The target is superoxide dismutase [Cu-Zn] from Bacillales.

Target sequence: MRKNWMICGALVLTGAALSGCFDKSQQAVPASAPQHEQHQMTAAPAADKASSEAAGTMVDIVNGKGEKIGMASLKPQDGGVRVSVSAASLSPGEHGIHFHETGKCEAPDFKTAGSHLNPASKKHGFLTPEGPHAGDLPNLIVGADGTGKAEFTTKLVTLDKGKPNSLLKAGGTALVIHDKADDYITDPAGNSGDRIACGVIKG

Starting minibinder sequence: MKEFLAILKNLITAVDFYDDKAFKKFIKQLKEKIPALRKLSRKDKDWLYALLKNFQDNFGFDMTEEQTQILAELIKEYEEAKK

Predicted starting complex, target first:
């Protein structure tokens, strides 16, 4: 049901460019700025959990100079997390992107974020049978204009505090963007290179 | 083996960006590789099966119902071919 909605939105990334499959057909996370006003103006939710879960957690993403270059949105979805990322000022191509175990983003190298979030002690990568890490994510693809946008759902993590794979666990977690593509195979980080951007996820 | 992994990597991208045309193209490429499974060791066949199951488990939320069925059929064909 919801996946059919999202597919129309994702086709923009294949060069369908702003045509009739534009992302405002995407349901809960209309990426366009106008949705901010509609989100605030939605009056009368009967104080239910669905309204609270739809609000999600926002993450500011900074580069090695400490400049804000983007943001992510993390919303609960079916026992997992719906992740939306928008970032700019990145080199074109694929960039590894992962949740890291420590909610600290000290520039310029972001080593304080620690290793990938991996409470089950698995190997790195979606193309490794002993993987993936809880924090593993598909690569962020950055266009020629230096911008990347992605939206995907992962069941490997949760926003439910008190779970080992919680993004909101004590000490927090971080979303880290790497210089190079994740190869989805090579332990411990897919040969994705240096950490070039980071966002703290507070618990 | 490397060709199979390359197709799976492309399939991850197709699902990540909700590209149904690319999804179907890469599933077709995986189907075309099924006869080559006979030449792989049992260990490699089991390894590739595990990767397909991992893909299904990790990316199923971002697939349509049609894509989910298409993948399930591919996995069934793979199971029959790896005997």
């Amino acid at each position: 049901m919801r996946k059919n909605w999202m597919i129309c939105g994702a086709l923009v990334l294949t060069g369908a460019a702003l045509s009739g499959c534009f992302d405002k057909s995407q349901q809960a996370v209309p990426a366009s700025a106008p949705q901010h006003e509609q989100h605030q103006m939605t009056a009368a939710p009967a104080a239910d959990k669905a309204s609270s879960e739809a609000a999600g957690t926002m993450v500011d993403i900074v580069n090695g100079k400490g400049e804000k270059i983007g943001m992510a949105s993390l919303k609960p979805q079916d026992g997992g997390v719906r992740v939306s990322v928008s970032a700019a000022s990145l080199s074109p191509g694929e960039h590894g992107i992962h949740f890291h175990e420590t909610g600290k983003c000290e520039a310029p190298d972001f080593k304080t974020a620690g290793s990938h979030l991996n409470p089950a002690s698995k190997k790195h990568g979606f193309l490794t049978p002993e993987g993936p890490h809880a924090g593993d994510l598909p690569n962020l693809i950055v266009g020629a204009d230096g911008t990347g946008k992605a939206e995907f759902t992962t069941k490997l993590v949760t926003l439910d505090k008190g779970k080992p794979n919680s993004l909101l666990k004590a000490g927090g977690t971080a979303l880290v963007i790497h210089d190079k593509a994740d190869d989805y195979i090579t332990d411990p980080a897919g040969n994705s290179g240096d950490r070039i951007a980071c966002g703290v996820i507070k618990g | 083996m490397k060709e199979f992994l390359a197709i799976l990597k492309n399939l991850i991208t197709a699902v990540d960006f909700y590209d149904d045309k690319a999804f179907k193209k890469f599933i077709k490429q995986l189907k075309e590789k099924i006869p080559a499974l006979r030449k792989l060791s049992r260990k490699d066949k089991d390894w590739l099966y595990a990767l397909l199951k991992n893909f299904q488990d990790n990316f199923g939320f971002d697939m349509t119902e049609e894509q989910t069925q298409i993948l399930a059929e591919l996995i069934k064909e793979y199971e029959e071919a790896k005997k």

All structures and outcomes described here are computed predictions, not measurements.

## Candidate 1: F61L

The binder edit F61L increases predicted affinity and is carried forward. In this loop, phenylalanine lies against the target's D78, T153 and K155; leucine keeps D78 and T153. The smaller side chain may let the loop settle more comfortably, since the binder's neighboring D62 gains a hydrogen bond to T153.

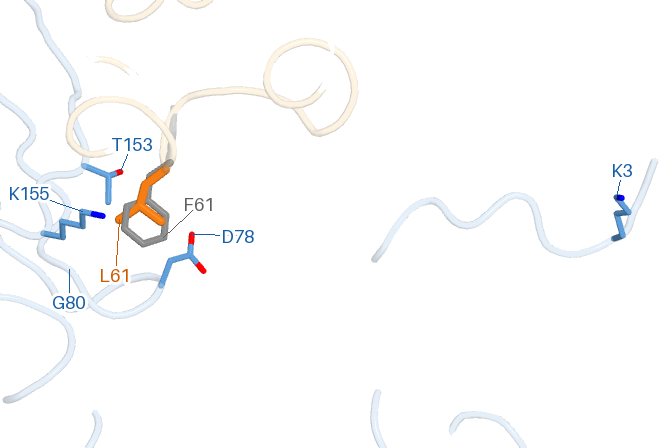
F61L, with the old side chain in gray, the new one in orange and target residues, including D78, T153 and K155, in blue. Here and below, any dashes link polar atoms that lie close in one sampled model; the description keeps to bonds found in a majority of the models.

## Candidate 2: L61N

L61N ranks worse than the incumbent, the best design so far. Asparagine still meets the target's T153 but loses D78. Because it is close to leucine in size, the result suggests that this position benefits from a nonpolar surface.

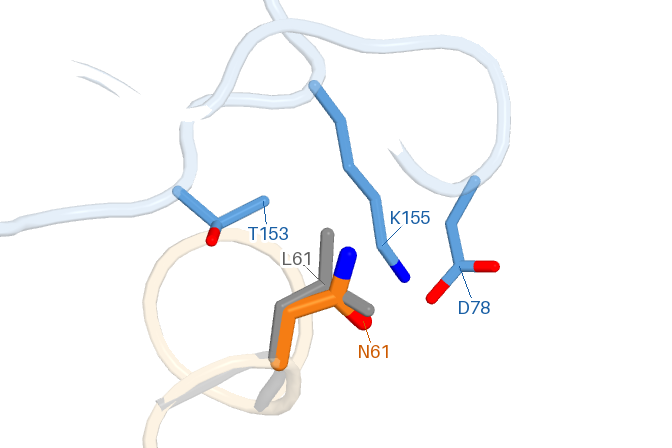
L61N near target D78, T153 and K155, with the old binder overlaid on the new pose.

## Candidate 3: N58K+F59M

With N58K+F59M, predicted affinity decreases sharply. In the binder's third helix, N58 rests against target F126 and P132, and F59 against F126 and F152. Lysine finds no lasting partner, methionine keeps only F126, and the binder shifts. Disrupted aromatic packing is a plausible cause, though the edits cannot be judged separately.

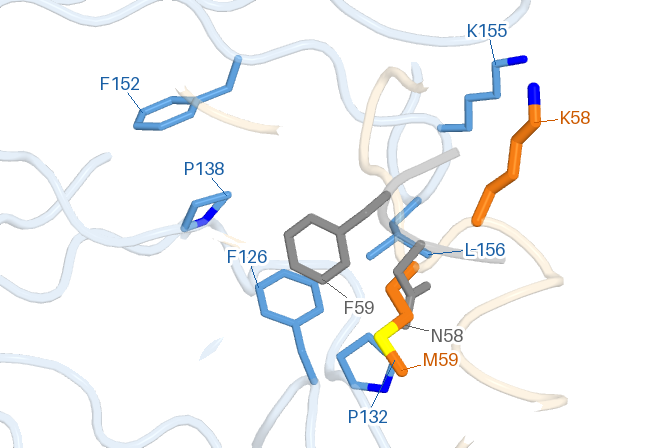
N58K+F59M among target residues including F126, P132 and F152.

## Candidate 4: D62A

D62A decreases predicted affinity. The loop aspartate forms a salt bridge with target R82, contacts F152 and hydrogen-bonds to T153. Alanine only grazes T153 and the pose moves, suggesting that a methyl group is too little to anchor this loop.

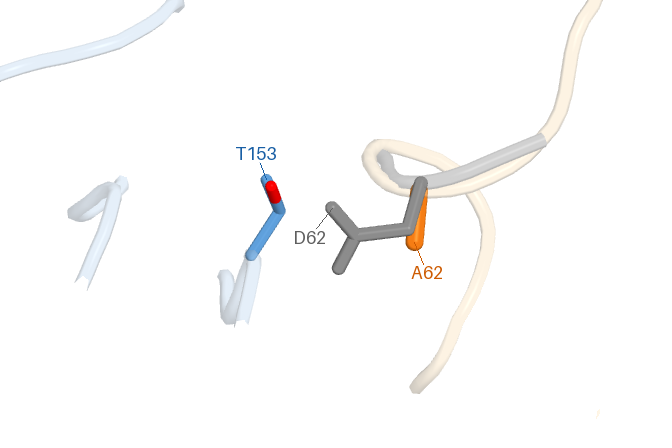
D62A beside target T153, with the old binder overlaid on the new pose.

## Candidate 5: A50W

The A50W candidate ranks worse. Alanine in the third helix sits against target P129, whereas tryptophan makes only glancing contact. The binder's L51 and N54 also lose their hold on that proline, so the bulky ring probably obstructs a close approach.

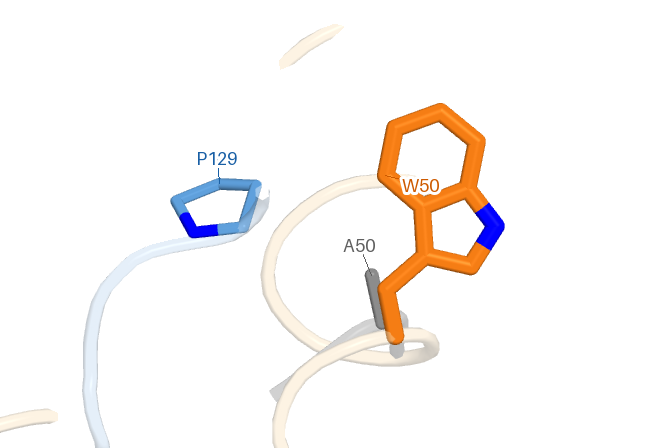
A50W beside target P129.

## Candidate 6: D57E

D57E leaves predicted affinity about the same and is not retained. Glutamate preserves the hydrogen bond from the third helix's backbone to target K155, adding packing and a salt bridge with that lysine. The cost of ordering and desolvating flexible charged groups may offset these gains.

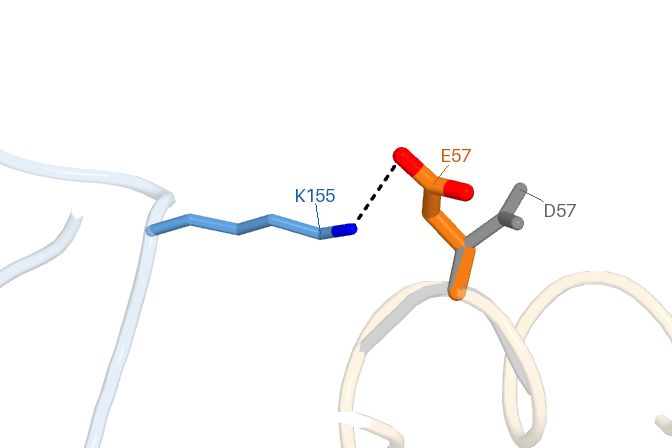
D57E beside target K155.

## Candidate 7: I12T+F59V

I12T+F59V ranks far worse. In the first helix, I12 spans target L127 and Y184, but threonine reaches only Y184. Valine at binder position 59 loses target F152 and scarcely reaches F126. Both edits remove hydrophobic surface, which likely explains the decline, although the share of each is unknown.

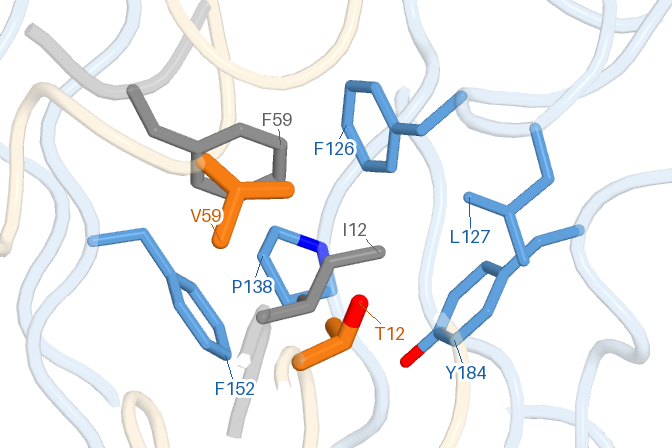
I12T+F59V among target F126, L127, P138, F152 and Y184.

## Candidate 8: W47Y+D62N

Predicted affinity increases with W47Y+D62N, and both edits join F61L in the incumbent. Tyrosine in the third helix meets target P129, as tryptophan does. Asparagine gives up the salt bridge to target R82 but keeps the packing with F152 and T153 and the hydrogen bond to T153's backbone. The salt bridge thus appears dispensable, but the contacts do not explain the gain or assign it to either edit.

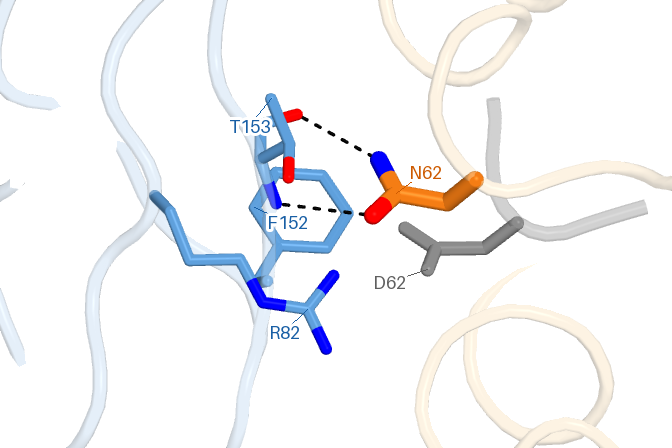
D62N near target R82, F152 and T153.

## Candidate 9: L5F+K9M

L5F+K9M ranks worse than the new incumbent. In the first helix, phenylalanine firms up a marginal contact with target I185, while position 9 trades target L127 for Y184. These contacts give no clear reason for the decline.

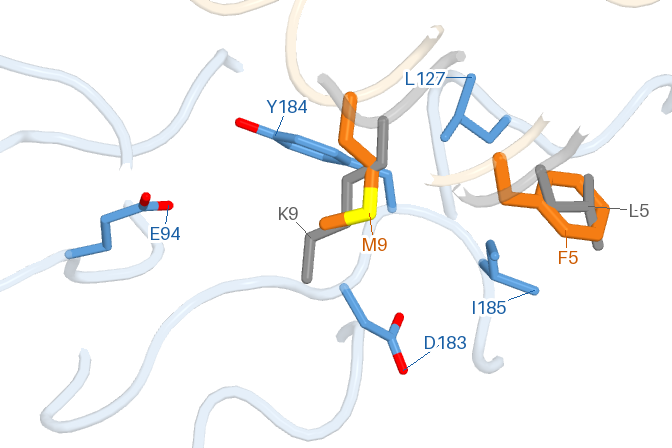
L5F+K9M near target residues including L127, Y184 and I185.

## Candidate 10: L8R+N62T

L8R+N62T ranks far worse, and the binder can no longer be placed reliably on the target. In the incumbent, L8 lies against target L127 and N62 engages F152 and T153. A charge in the hydrophobic contact or a branched residue in the loop could be responsible, but the new contacts are unknown.

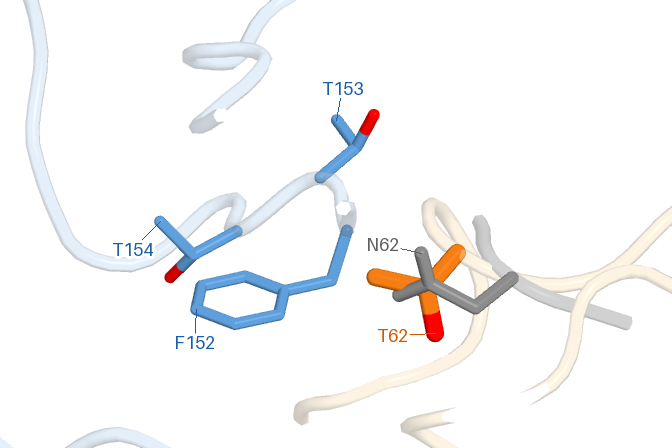
N62T near target F152, T153 and T154.

## Candidate 11: F17S+Y47W

F17S+Y47W ranks about level with the incumbent, which stays. Serine in the first helix nearly loses phenylalanine's contact with target I141, while tryptophan maintains the contact with target P129. Unless the edits offset each other, neither the ring at 17 nor the choice of ring at 47 seems critical.

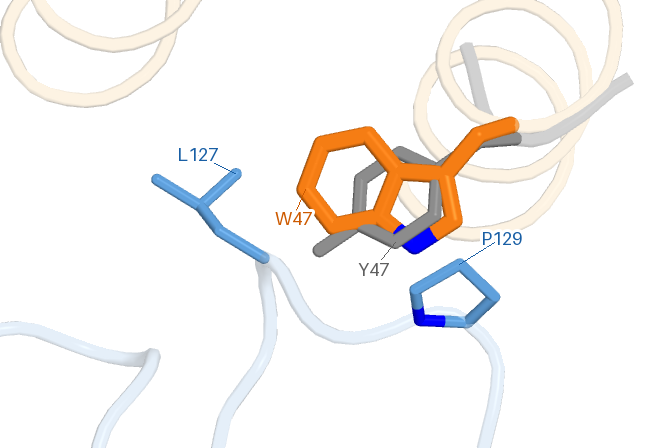
Y47W beside target L127 and P129.

## Candidate 12: N62S

Predicted affinity decreases with N62S. Serine retains the contact with target F152 and the hydrogen bond to T153's backbone, but no longer nestles against T153. Together with the alanine result, this suggests that position 62 needs enough bulk as well as hydrogen bonding.

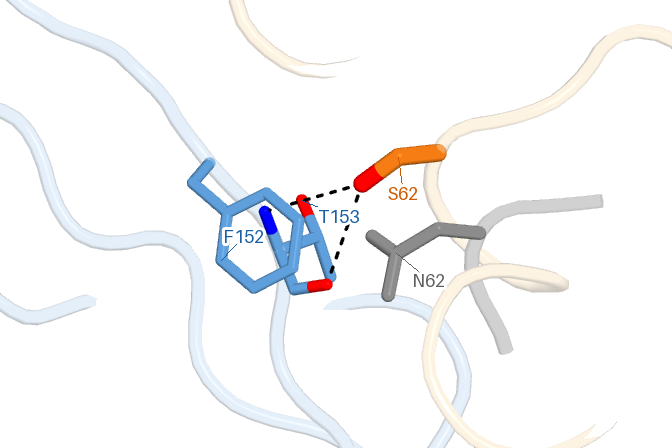
N62S beside target F152 and T153.

## Candidate 13: F17Q

F17Q ranks better and becomes part of the incumbent. Glutamine keeps the contact with target I141; elsewhere, binder D57 gains a salt bridge to target K155 and binder L61 meets target D78. Glutamine may suit this site because it has the reach that serine lacks and a tip more easily solvated than a phenyl ring.

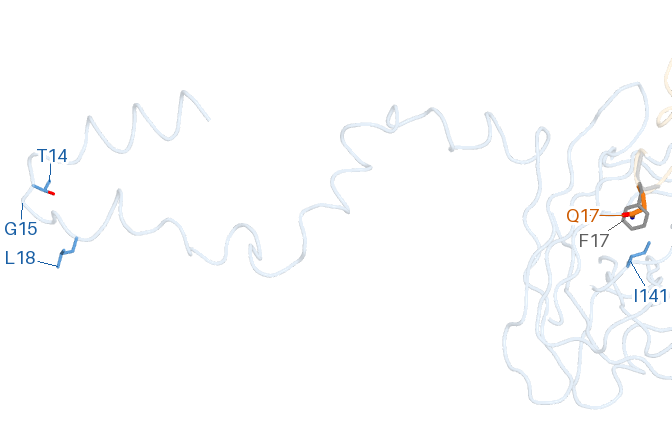
F17Q near target T14, G15, L18 and I141.

## Candidate 14: F26R

F26R makes little difference to predicted affinity and is not kept. Neither side chain at this second-helix position has a persistent target contact, which probably explains why so large a chemical change is tolerated.

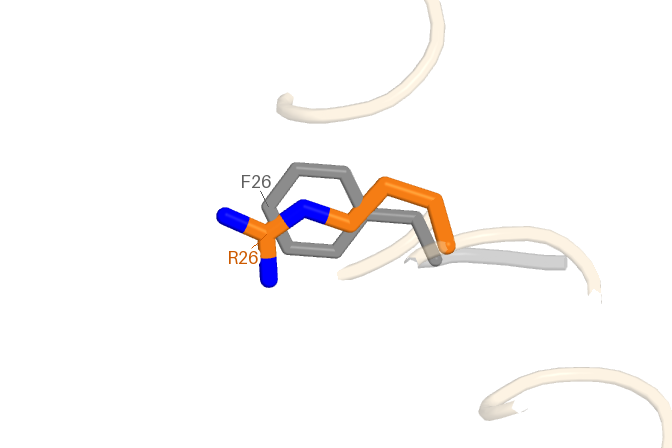
F26R, with no target residue near enough to be drawn.

## Candidate 15: K9R

With K9R, the ranking is essentially unchanged, so lysine stays. Arginine keeps the contact with target Y184 and adds a salt bridge to E94 and a hydrogen bond to the backbone of D182. Competition from water may leave these polar contacts with little net value.

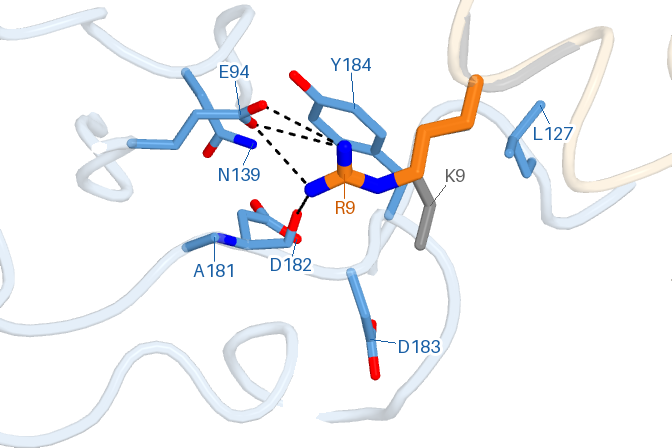
K9R among target residues including E94, D182 and Y184.

## Candidate 16: D16S+N62P

D16S+N62P decreases predicted affinity. Serine in the first helix keeps target P138 and adds F152. Proline still touches target T153 but loses F152 and the hydrogen bond to T153's backbone, while binder N58 parts from target F126 and P132. Proline's rigidity and lack of a hydrogen-bond donor make it a plausible cause, though its effect is not isolated.

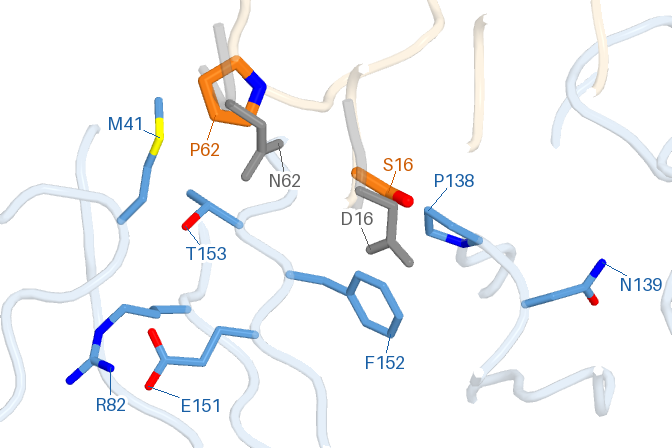
D16S+N62P near target residues including P138, F152 and T153.

## Candidate 17: D57Q

D57Q ranks about the same, and aspartate remains. Glutamine only brushes target K155, giving up both the salt bridge and the backbone hydrogen bond. Since neither adding nor removing contacts here moves the ranking, this pairing appears to contribute little.

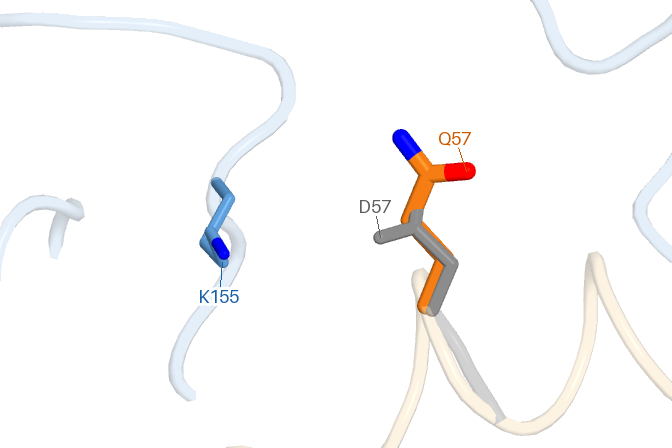
D57Q beside target K155.

## Candidate 18: Y47E

Predicted affinity holds roughly steady with Y47E, which is not adopted. Glutamate lies against target P129 as tyrosine does, although binder A50 loses its contact with that proline. Position 47 apparently does not require an aromatic ring.

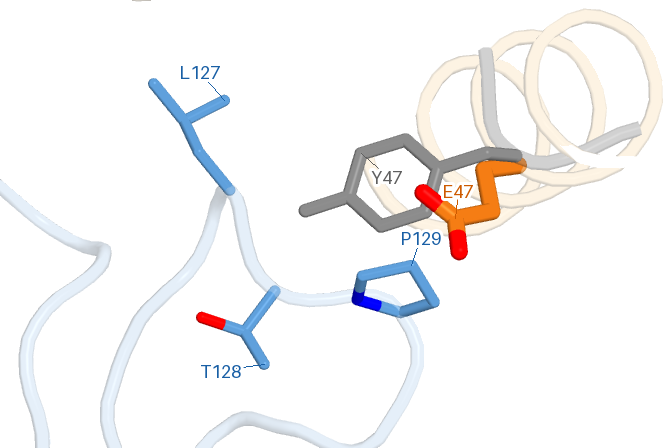
Y47E near target L127, T128 and P129.

## The final design

The best design overall carries F17Q+W47Y+F61L+D62N. It ranks far better than the start, and its interface is predicted with confidence.

Final sequence: MKEFLAILKNLITAVDQYDDKAFKKFIKQLKEKIPALRKLSRKDKDYLYALLKNFQDNFGLNMTEEQTQILAELIKEYEEAKK

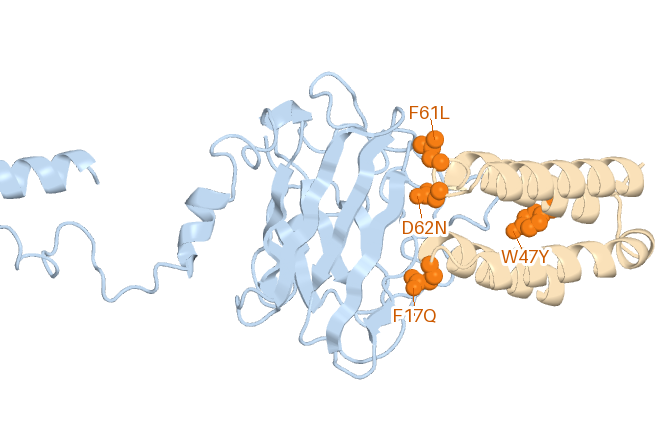
The final complex, with the target in pale blue, the binder in pale orange and the side chains that differ from the start as orange spheres.

## What this target wants

The predictions favor hydrophobic cover for the target's F126, L127, F152 and Y184, supplied by the binder's L8, I12, L51 and aromatic F59, with N58 alongside. Every large decline involves replacing L8 or F59, though always in a paired edit. Opposite target P129, binder position 50 does better with alanine than with tryptophan, apparently leaving room for L51 to pack and N54 to hydrogen-bond.

Along the target strand bearing F152 and T153, the favored binder loop has leucine at 61 and, at 62, a side chain such as asparagine that both packs and hydrogen-bonds. Glutamine is preferred at binder position 17, facing target I141. Binder positions 26, 47 and 57 tolerate the replacements tried, and position 9 accepts lysine or arginine.

The predictions argue against shrinking or charging the central hydrophobic residues, crowding position 50, making 61 polar or shortening 62. Additional salt bridges from positions 9 and 57 bring no clear gain in predicted affinity.